Mutating a minibinder against a bacterial cytidyltransferase-like domain-containing protein

Target sequence: MVKVMVFGAFDGLHEGHKEMFKEAKTYGQYLVAFVTQDHIIQHLKGHLPKLDLGERMAALQDEDAVDEVLVGDIVLETWEVVKKYRPDVIACGYDQADLKKSLEKNLAKIGYKPRIVTLKAFEPDKYHSSLLNN

Starting binder: SKEERRALLDRFIEELERERPDTEEAALEVLRRVARELGLPPSDARMLADLIEYHFEHVPGGYPALLAMFERVRRAFRR

Predicted starting complex, target first:
């Protein structure tokens, strides 16, 4: 069973997220969503999410495409959830280039070599969404 | 299945109201017991277990806040 991990705040699910999940599932049968904790979102975006962690995780768990939902790391750039969970594929959105670079720079710390792929870009004007900043 | 995960959450909230656990370990034991009673594997309870751990590490307010968090989770499942 090939496990695929995606990342995000997921602060209000929309069609862009669903397209991301659909594309991620082309890489493996089991999709796991890593959900950014509230304080990390505040640090990165300057404000708390509209939905708290539990609300965001529950909405994801209700999505047919998402098989498992994990609480993201407490400290930015530690990659502890990736080290512990060991997904086979890490699928980064096109707008997550900084996340991808950080992951690639930290592969020695992570301790194994997941396949890292970039998903197709969304057109920002098509989905006026804060997910594009994740 | 989503129906099984929903039943787990509903039963878990009922037991939280009855037992009022005040430690992470006590809340996790309630969750494990409810999952066993429903015949569900630990993997079906993973999200709820992670939220319990998150609550006791980061969320002030004790048992009332724990219950309120899971009531919000239940509402989110019904959307």
């Amino acid at each position: 069973m090939v496990k695929v991990m995606v990342f995000g705040a997921f602060d209000g699910l929309h069609e862009g997220h669903k397209e991301m999940f659909k594309e991620a599932k082309t890489y493996g049968q089991y999709l796991v969503a890593f959900v950014t904790q509230d304080h990390i979102i505040q640090h990165l975006k300057g404000h708390l999410p509209k939905l708290d962690l539990g609300e965001r995780m529950a909405a994801l768990q209700d999505e047919d495409a998402v098989d498992e939902v994990l609480v993201g790391d407490i400290v930015l750039e530690t990659w502890e959830v990736v080290k512990k969970y060991r997904p086979d594929v890490i699928a980064c959105g096109y707008d997550q280039a900084d996340l991808k670079k950080s992951l690639e720079k930290n592969l020695a710390k992570i301790g194994y070599k997941p396949r890292i792929v970039t998903l197709k870009a969304f057109e920002p004007d098509k989905y006026h969404s804060s997910l594009l900043n994740n | 299945s989503k129906e099984e995960r929903r039943a787990l959450l509903d039963r878990f909230i009922e037991e939280l109201e009855r037992e009022r656990p005040d430690t992470e370990e006590a809340a996790l034991e309630v969750l494990r017991r409810v999952a066993r009673e429903l015949g569900l594997p630990p993997s079906d309870a993973r999200m709820l277990a992670d939220l319990i751990e998150y609550h006791f590490e980061h969320v002030p307010g004790g048992y009332p806040a724990l219950l309120a968090m899971f009531e919000r989770v239940r509402r989110a499942f019904r959307r």

All structures and binding changes described here are computational predictions, not experimental observations.

1. The first mutant combined K2H in the binder's helix 1 with A76G and F77L in helix 4, and was predicted to bind more weakly than the starting design, our initial template. Lys2 had rested against target Asp62, Ala76 had grazed Glu55 and Ala58, and Phe77 had lain against Ala58 and Gln61. The mutant could not be placed on the target with confidence. Glycine may have loosened helix 4, and histidine offers less charge to an aspartate, but the effects could not be separated.

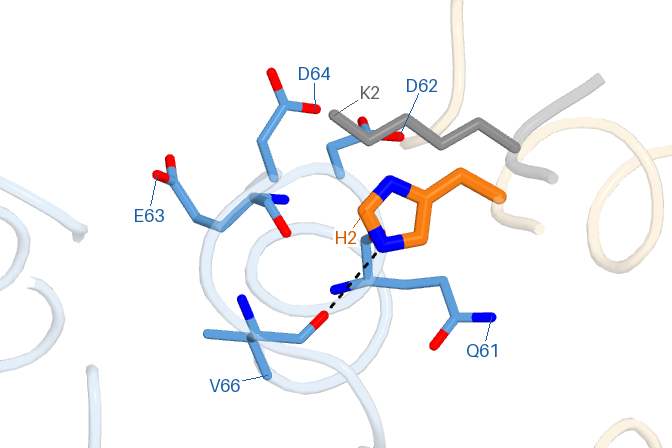
K2H near target Gln61, Asp62, Glu63 and Asp64, with the old side chain in gray, the new one in orange and target residues in blue. These views use one predicted model apiece and draw its polar contacts as dashes; the discussion ignores those that don't recur across predictions.

2. D44L in helix 3, together with A76M and F77L, made the modelled interaction much stronger. Asp44 had had no stable partner, whereas Leu44 brushed target Gln61. Met76 settled against Glu55, Ala58 and Ala59, and Leu77 met Asp62 in place of the phenylalanine's old partners. Elsewhere, binder Arg5 gained a hydrogen bond to the Gln61 backbone, Arg6 a salt bridge with Asp62, and Met69 a contact with Gly54. Alanines leave room on a helix face, and a long nonpolar side chain plausibly filled it, though no single mutation could be credited. This mutant became the template.

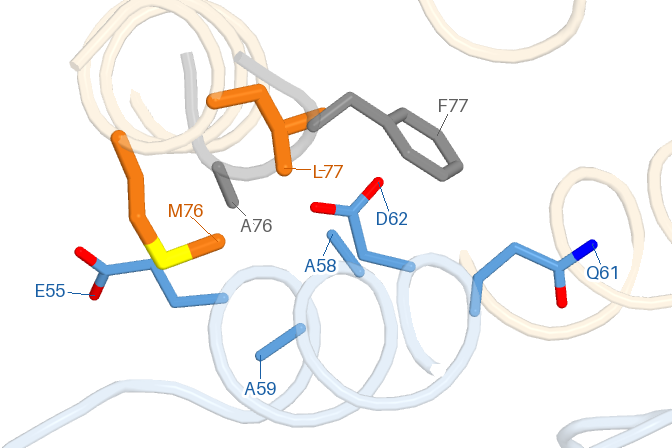
A76M and F77L beside target Glu55, Ala58, Ala59, Gln61 and Asp62.

3. For R5I, in helix 1, the predicted effect was strongly negative. Arg5 had hydrogen-bonded to the backbone of target Gln61, while isoleucine, having no polar group, could only lean on that residue. Contacts shifted farther away too: binder His58 left Ile74 for Gln37 and His39, Leu77 moved from Asp62 to Ala58, and Met69 came off Gly54. Losing a polar attachment at this edge may have changed how the whole binder sat.

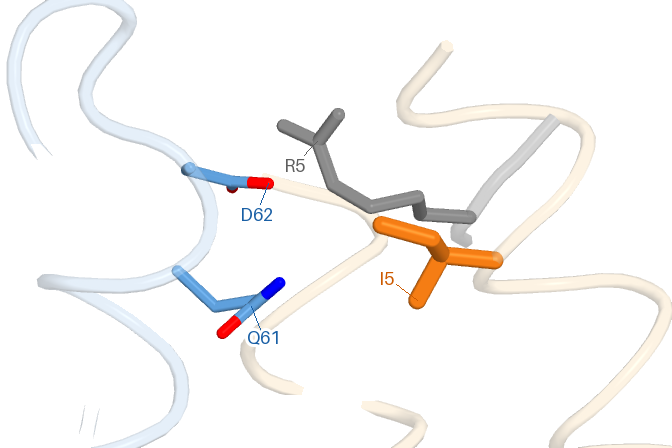
R5I next to target Gln61 and Asp62.

4. D50E, in helix 3, was predicted to strengthen binding. Asp50 had touched target Val71 and hydrogen-bonded to its backbone. Glu50 kept the bond and lay against the neighbouring Leu70. The extra methylene probably let the side chain cover some of this hydrophobic strand while its carboxylate still reached the backbone. The mutation was carried into the template.

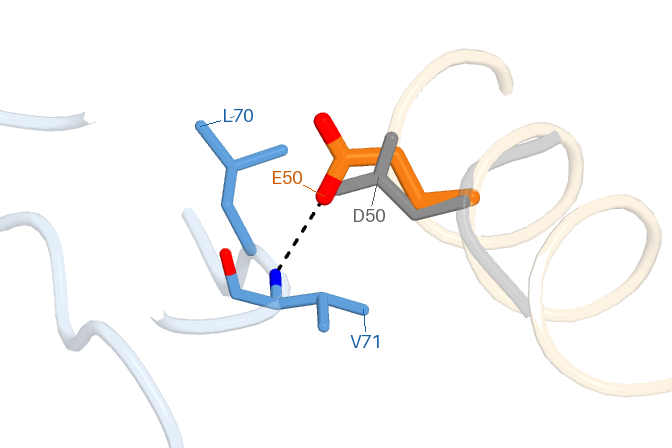
D50E alongside target Leu70 and Val71.

5. With E50M in helix 3 and M76V and L77Y in helix 4, the mutant was expected to be a much weaker binder. Met50 touched target Leu70 and Val71 but lacked the glutamate's backbone hydrogen bond. Val76 kept the methionine's partners, and Tyr77 stayed on Asp62 while adding a bond to the Ala58 backbone. Binder Tyr54 and His58 also found hydrogen bonds, but the links from Arg5 to Asp64, Ser43 to Asp67 and Leu44 to Gln61 were lost. Giving up the carboxylate at position 50 was one possible cause among several.

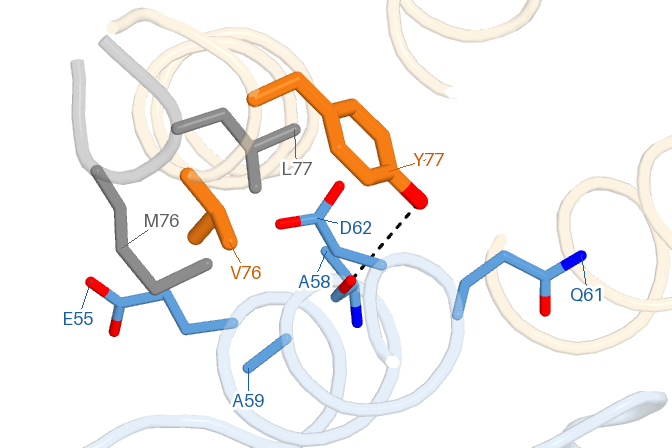
M76V and L77Y with target Glu55, Ala58, Ala59, Gln61 and Asp62.

6. The modelled interaction became far weaker with M47V. From helix 3, Met47 had reached Met57 and Gln61 on the target's helix and Val69 on its strand. With valine there, no reliable binding arrangement emerged. A short, branched side chain presumably could not span the two elements, and valine is also less comfortable in a helix.

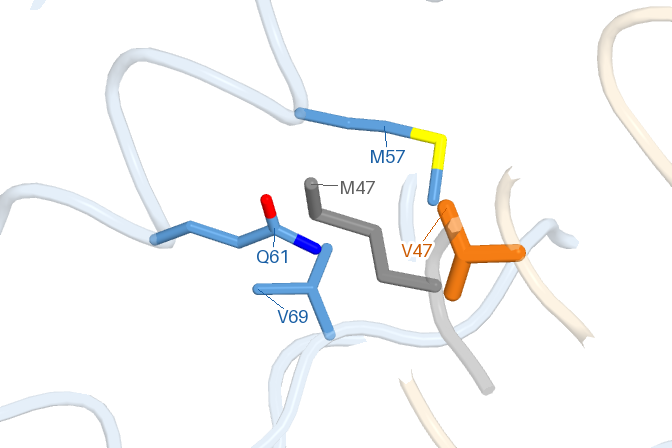
M47V among target Met57, Gln61 and Val69.

7. M69I, in helix 4, was predicted to weaken binding sharply. Met69 had lain against target Gly54, whereas Ile69 made no lasting contact. Binder Val73 picked up Gly54, but Arg5 lost its salt bridge to Asp64, Ser43 its bond to Asp67 and Leu44 its contact with Gln61. Glycine leaves the target's backbone exposed, and methionine's length and flexibility seemed better suited to lying along it.

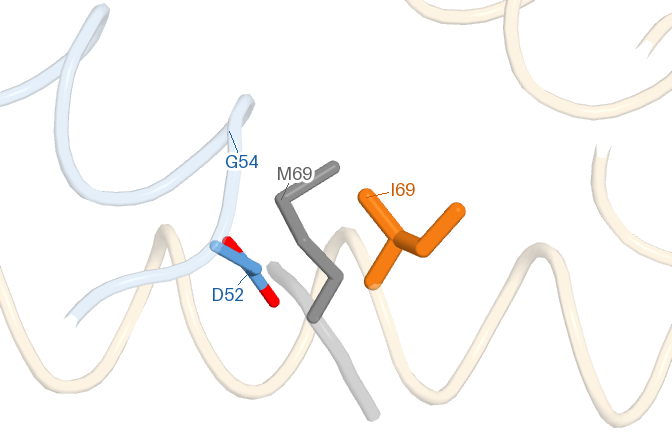
M69I near target Asp52 and Gly54.

8. M69W, at the same position, also had a large negative predicted effect. Tryptophan kept the contact with target Gly54, and both touched and hydrogen-bonded to Asp52. Binder Lys2 gained bonds to the Gln61 and Glu63 backbones, but Arg5 lost its hold on Gln61 and Asp64, and Ser43 on Asp67. The rigid ring may have bought its local contacts by displacing the binder. Taken with the isoleucine result, this suggested that a slender, flexible shape mattered more than hydrophobicity alone.

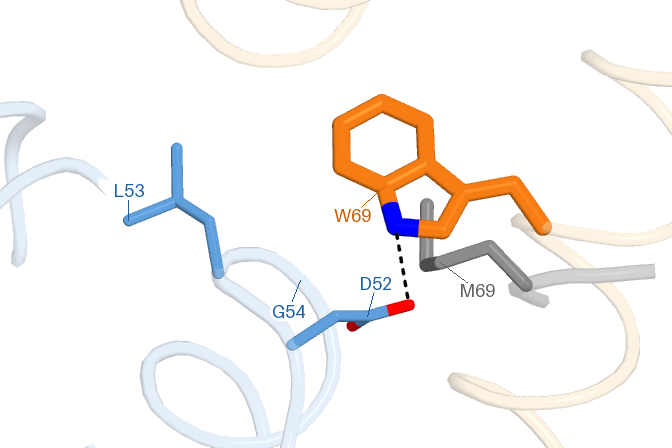
M69W beside target Asp52, Leu53 and Gly54.

9. R5D left predicted binding essentially unchanged, and the template was kept. The arginine's bond to the backbone of target Gln61 and its salt bridge with Asp64 gave way to a hydrogen bond from Asp5 to Gln61. Nearby in helix 1, Lys2 bonded to the Gln61 and Glu63 backbones, perhaps compensating, while the contacts of Ser43 with Asp67 and Val73 with Glu55 lapsed. Since a charge reversal was tolerated and isoleucine was not, hydrogen bonding to Gln61 appeared more important here than positive charge.

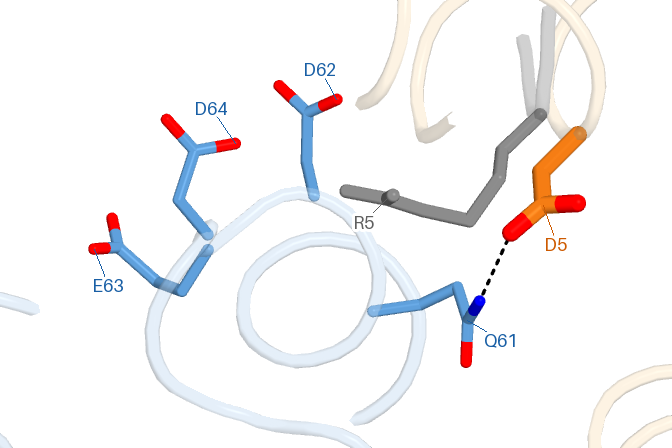
R5D with target Gln61, Asp62, Glu63 and Asp64.

10. Pairing K2Y with R5Q in helix 1 gave what was expected to be a far weaker binder. Lys2 had formed a salt bridge with target Asp62, and Arg5 had held Gln61 and Asp64. The binder now shifted on the target, so that Gln5 rested on Gln42 and Tyr2 only skimmed it, while binder Ser43 and Leu44 lost their partners. Glutamine can hydrogen-bond, so polarity at position 5 was not enough by itself. Possibly Lys2 was needed to cover for a missing arginine.

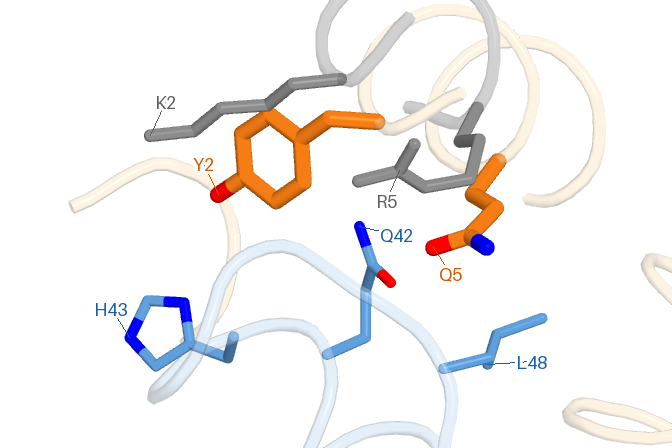
K2Y and R5Q near target Gln42, His43 and Leu48, with the old binder laid onto the new pose.

11. The predicted effect of R5M in helix 1 plus M47Y in helix 3 was heavily negative. No dependable complex was obtained, so the new contacts were unknown. Methionine could not reproduce the polar links of Arg5 to target Gln61 and Asp64, and a rigid tyrosine may have fitted poorly among Met57, Gln61 and Val69. Both positions had already proved sensitive, and either mutation might have been responsible.

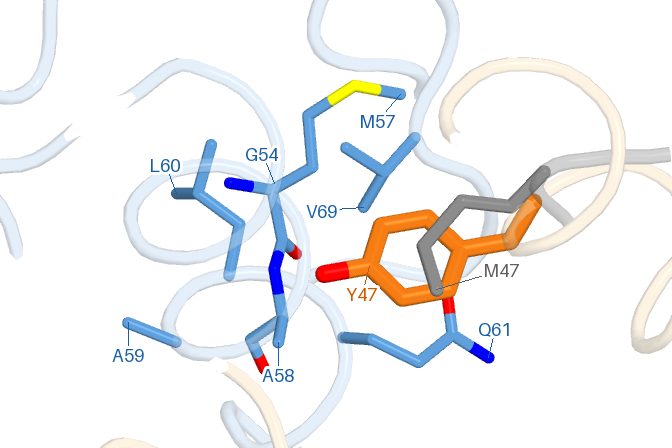
M47Y laid onto the template's pose, with target residues including Met57, Gln61 and Val69.

12. R46Q and Y54R, both in helix 3, were together predicted to weaken binding greatly. Arg46 had made a salt bridge with target Glu68, and the Tyr54 ring had lain against Gln37 and Leu53. The mutant's position on the target was left uncertain. Neutral glutamine cannot form a salt bridge, and arginine is probably a poorer cover for a leucine than an aromatic ring is, but neither mutation was tested alone.

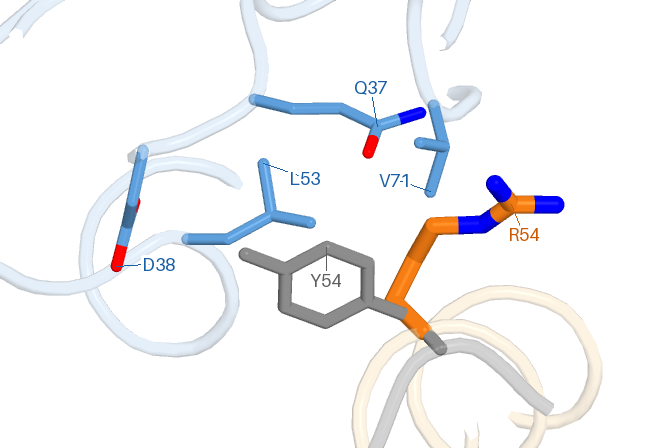
Y54R laid onto the template's pose, near target Gln37, Asp38, Leu53 and Val71.

13. S43N, in helix 3, made no appreciable difference to the modelled interaction. Like serine, asparagine hydrogen-bonded to the backbone of target Asp67 and touched Glu68. Either small polar side chain seemed able to do this job, and the template retained Ser43.

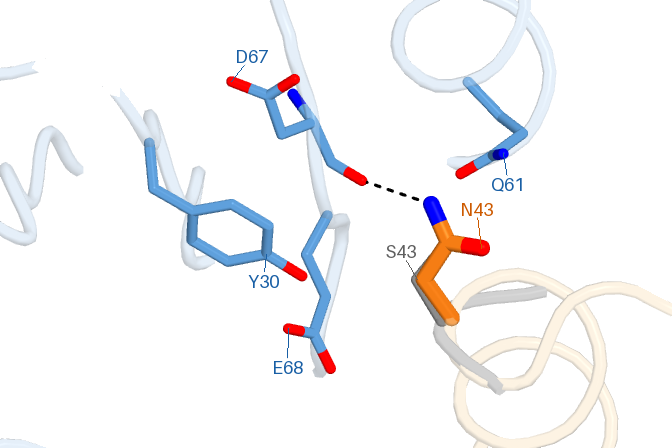
S43N beside target Tyr30, Gln61, Asp67 and Glu68.

14. Combining R5W in helix 1 with V73N in helix 4 was predicted to make binding much weaker. Arg5 had engaged target Gln61 and Asp64, and Val73 had sat against Glu55 and Ala58. The mutant found no convincing placement. A bulky ring may have disturbed the polar edge, or asparagine may have been costly to bury against the target's helix; their shares could not be told apart.

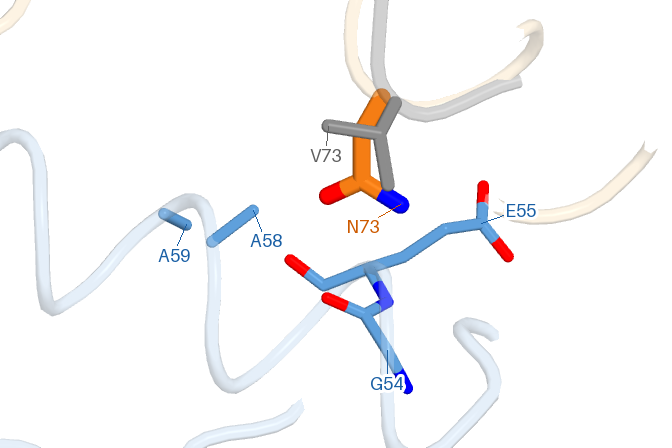
V73N laid onto the template's pose, facing target Gly54, Glu55, Ala58 and Ala59.

15. With L51M and H58K, both in helix 3, the modelled interaction got stronger. Met51 kept the leucine's contacts with target Gly54 and Met57 but gave up Leu53, and Lys58 lay against Ile74 as histidine had. Binder Tyr54 gained a hydrogen bond to the Asp38 backbone. The mutated residues found no new partners, so the benefit may have been indirect, with more flexible side chains letting the helix settle. Both mutations entered the template.

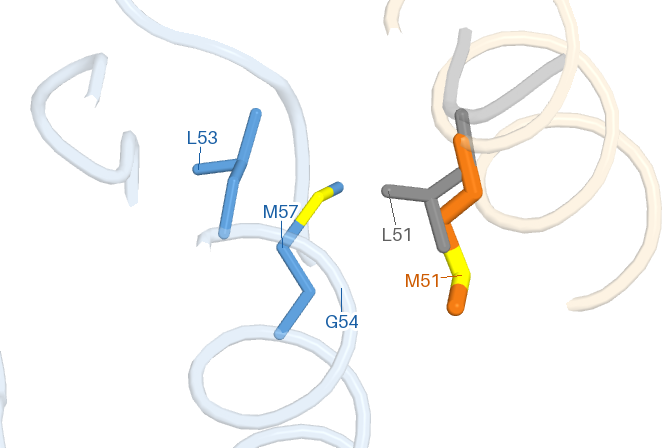
L51M against target Leu53, Gly54 and Met57.

16. S43K had a negative predicted effect. Binder Ser43 had bonded to the backbone of target Asp67 and touched Glu68, whereas the lysine reached over to Tyr30 and did neither. Binder Arg46 added a contact with Leu70. Lysine was probably too long for the close backbone bond that serine and asparagine made, and it formed no salt bridge despite the acidic neighbours.

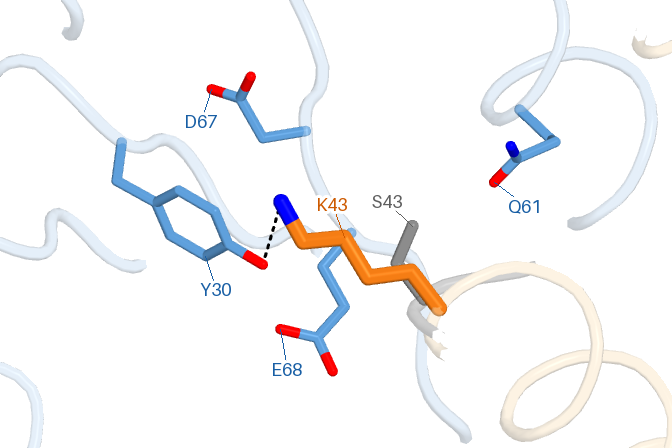
S43K with target Tyr30, Gln61, Asp67 and Glu68.

17. The mutant carrying S43K and E50D in helix 3 was expected to be a weaker binder than the template. Lys43 touched target Tyr30 and Glu68, again without the bond to Asp67. Asp50 touched Val71 but lost the glutamate's backbone bond and its contact with Leu70. Binder Met51 also came away from Met57, and Lys58 from Ile74. This agreed with the earlier preference for glutamate, although S43K alone could have accounted for a decline.

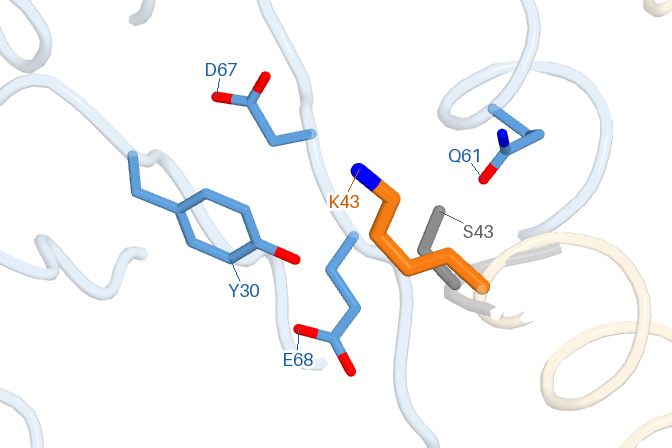
S43K near target Tyr30, Gln61, Asp67 and Glu68.

The best design was mutant 15, carrying D44L, D50E, L51M, H58K, A76M and F77L. Its interface was modelled with confidence, and it was predicted to bind far more strongly than the starting design.

Final binder: SKEERRALLDRFIEELERERPDTEEAALEVLRRVARELGLPPSLARMLAEMIEYHFEKVPGGYPALLAMFERVRRMLRR

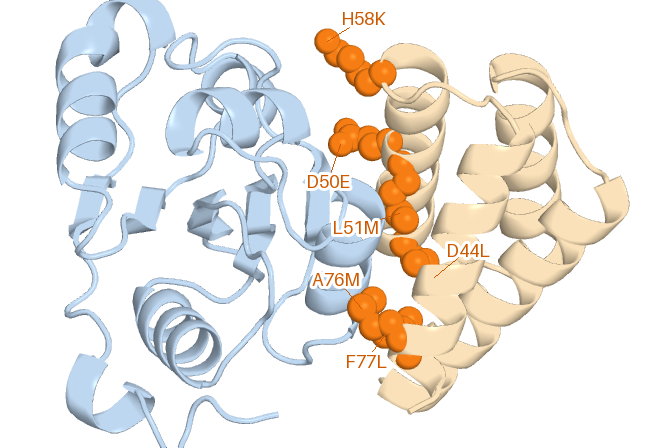
The whole final complex, with the target in pale blue, the binder in pale orange and the side chains that differ from the start as orange spheres.

For this target, the predictions favored flexible, nonpolar side chains over the helix running from Leu53 to Asp62. The clearest cases were binder Met47, spanning target Met57, Gln61 and Val69, and Met69, lying over Gly54. Leu44, Met51, Val73, Met76 and Leu77 completed this surface, with Tyr54 against Leu53 and Lys58 against Ile74, though none of these was tested alone.

Around that surface they favored polar groups of suitable reach: glutamate at binder position 50 for the Val71 backbone, serine or asparagine at 43 for the Asp67 backbone, and a hydrogen-bonding partner for Gln61 at position 5, either arginine or, with Lys2 present, aspartate. In the final model, Arg6, Arg46 and Arg72 also paired with the target's acidic residues. The predictions argued against branched replacements for Met47 or Met69, a bulky ring at 69, a hydrophobic residue at 5 and a long lysine at 43, and they did not reward new local contacts that came at the expense of established ones elsewhere.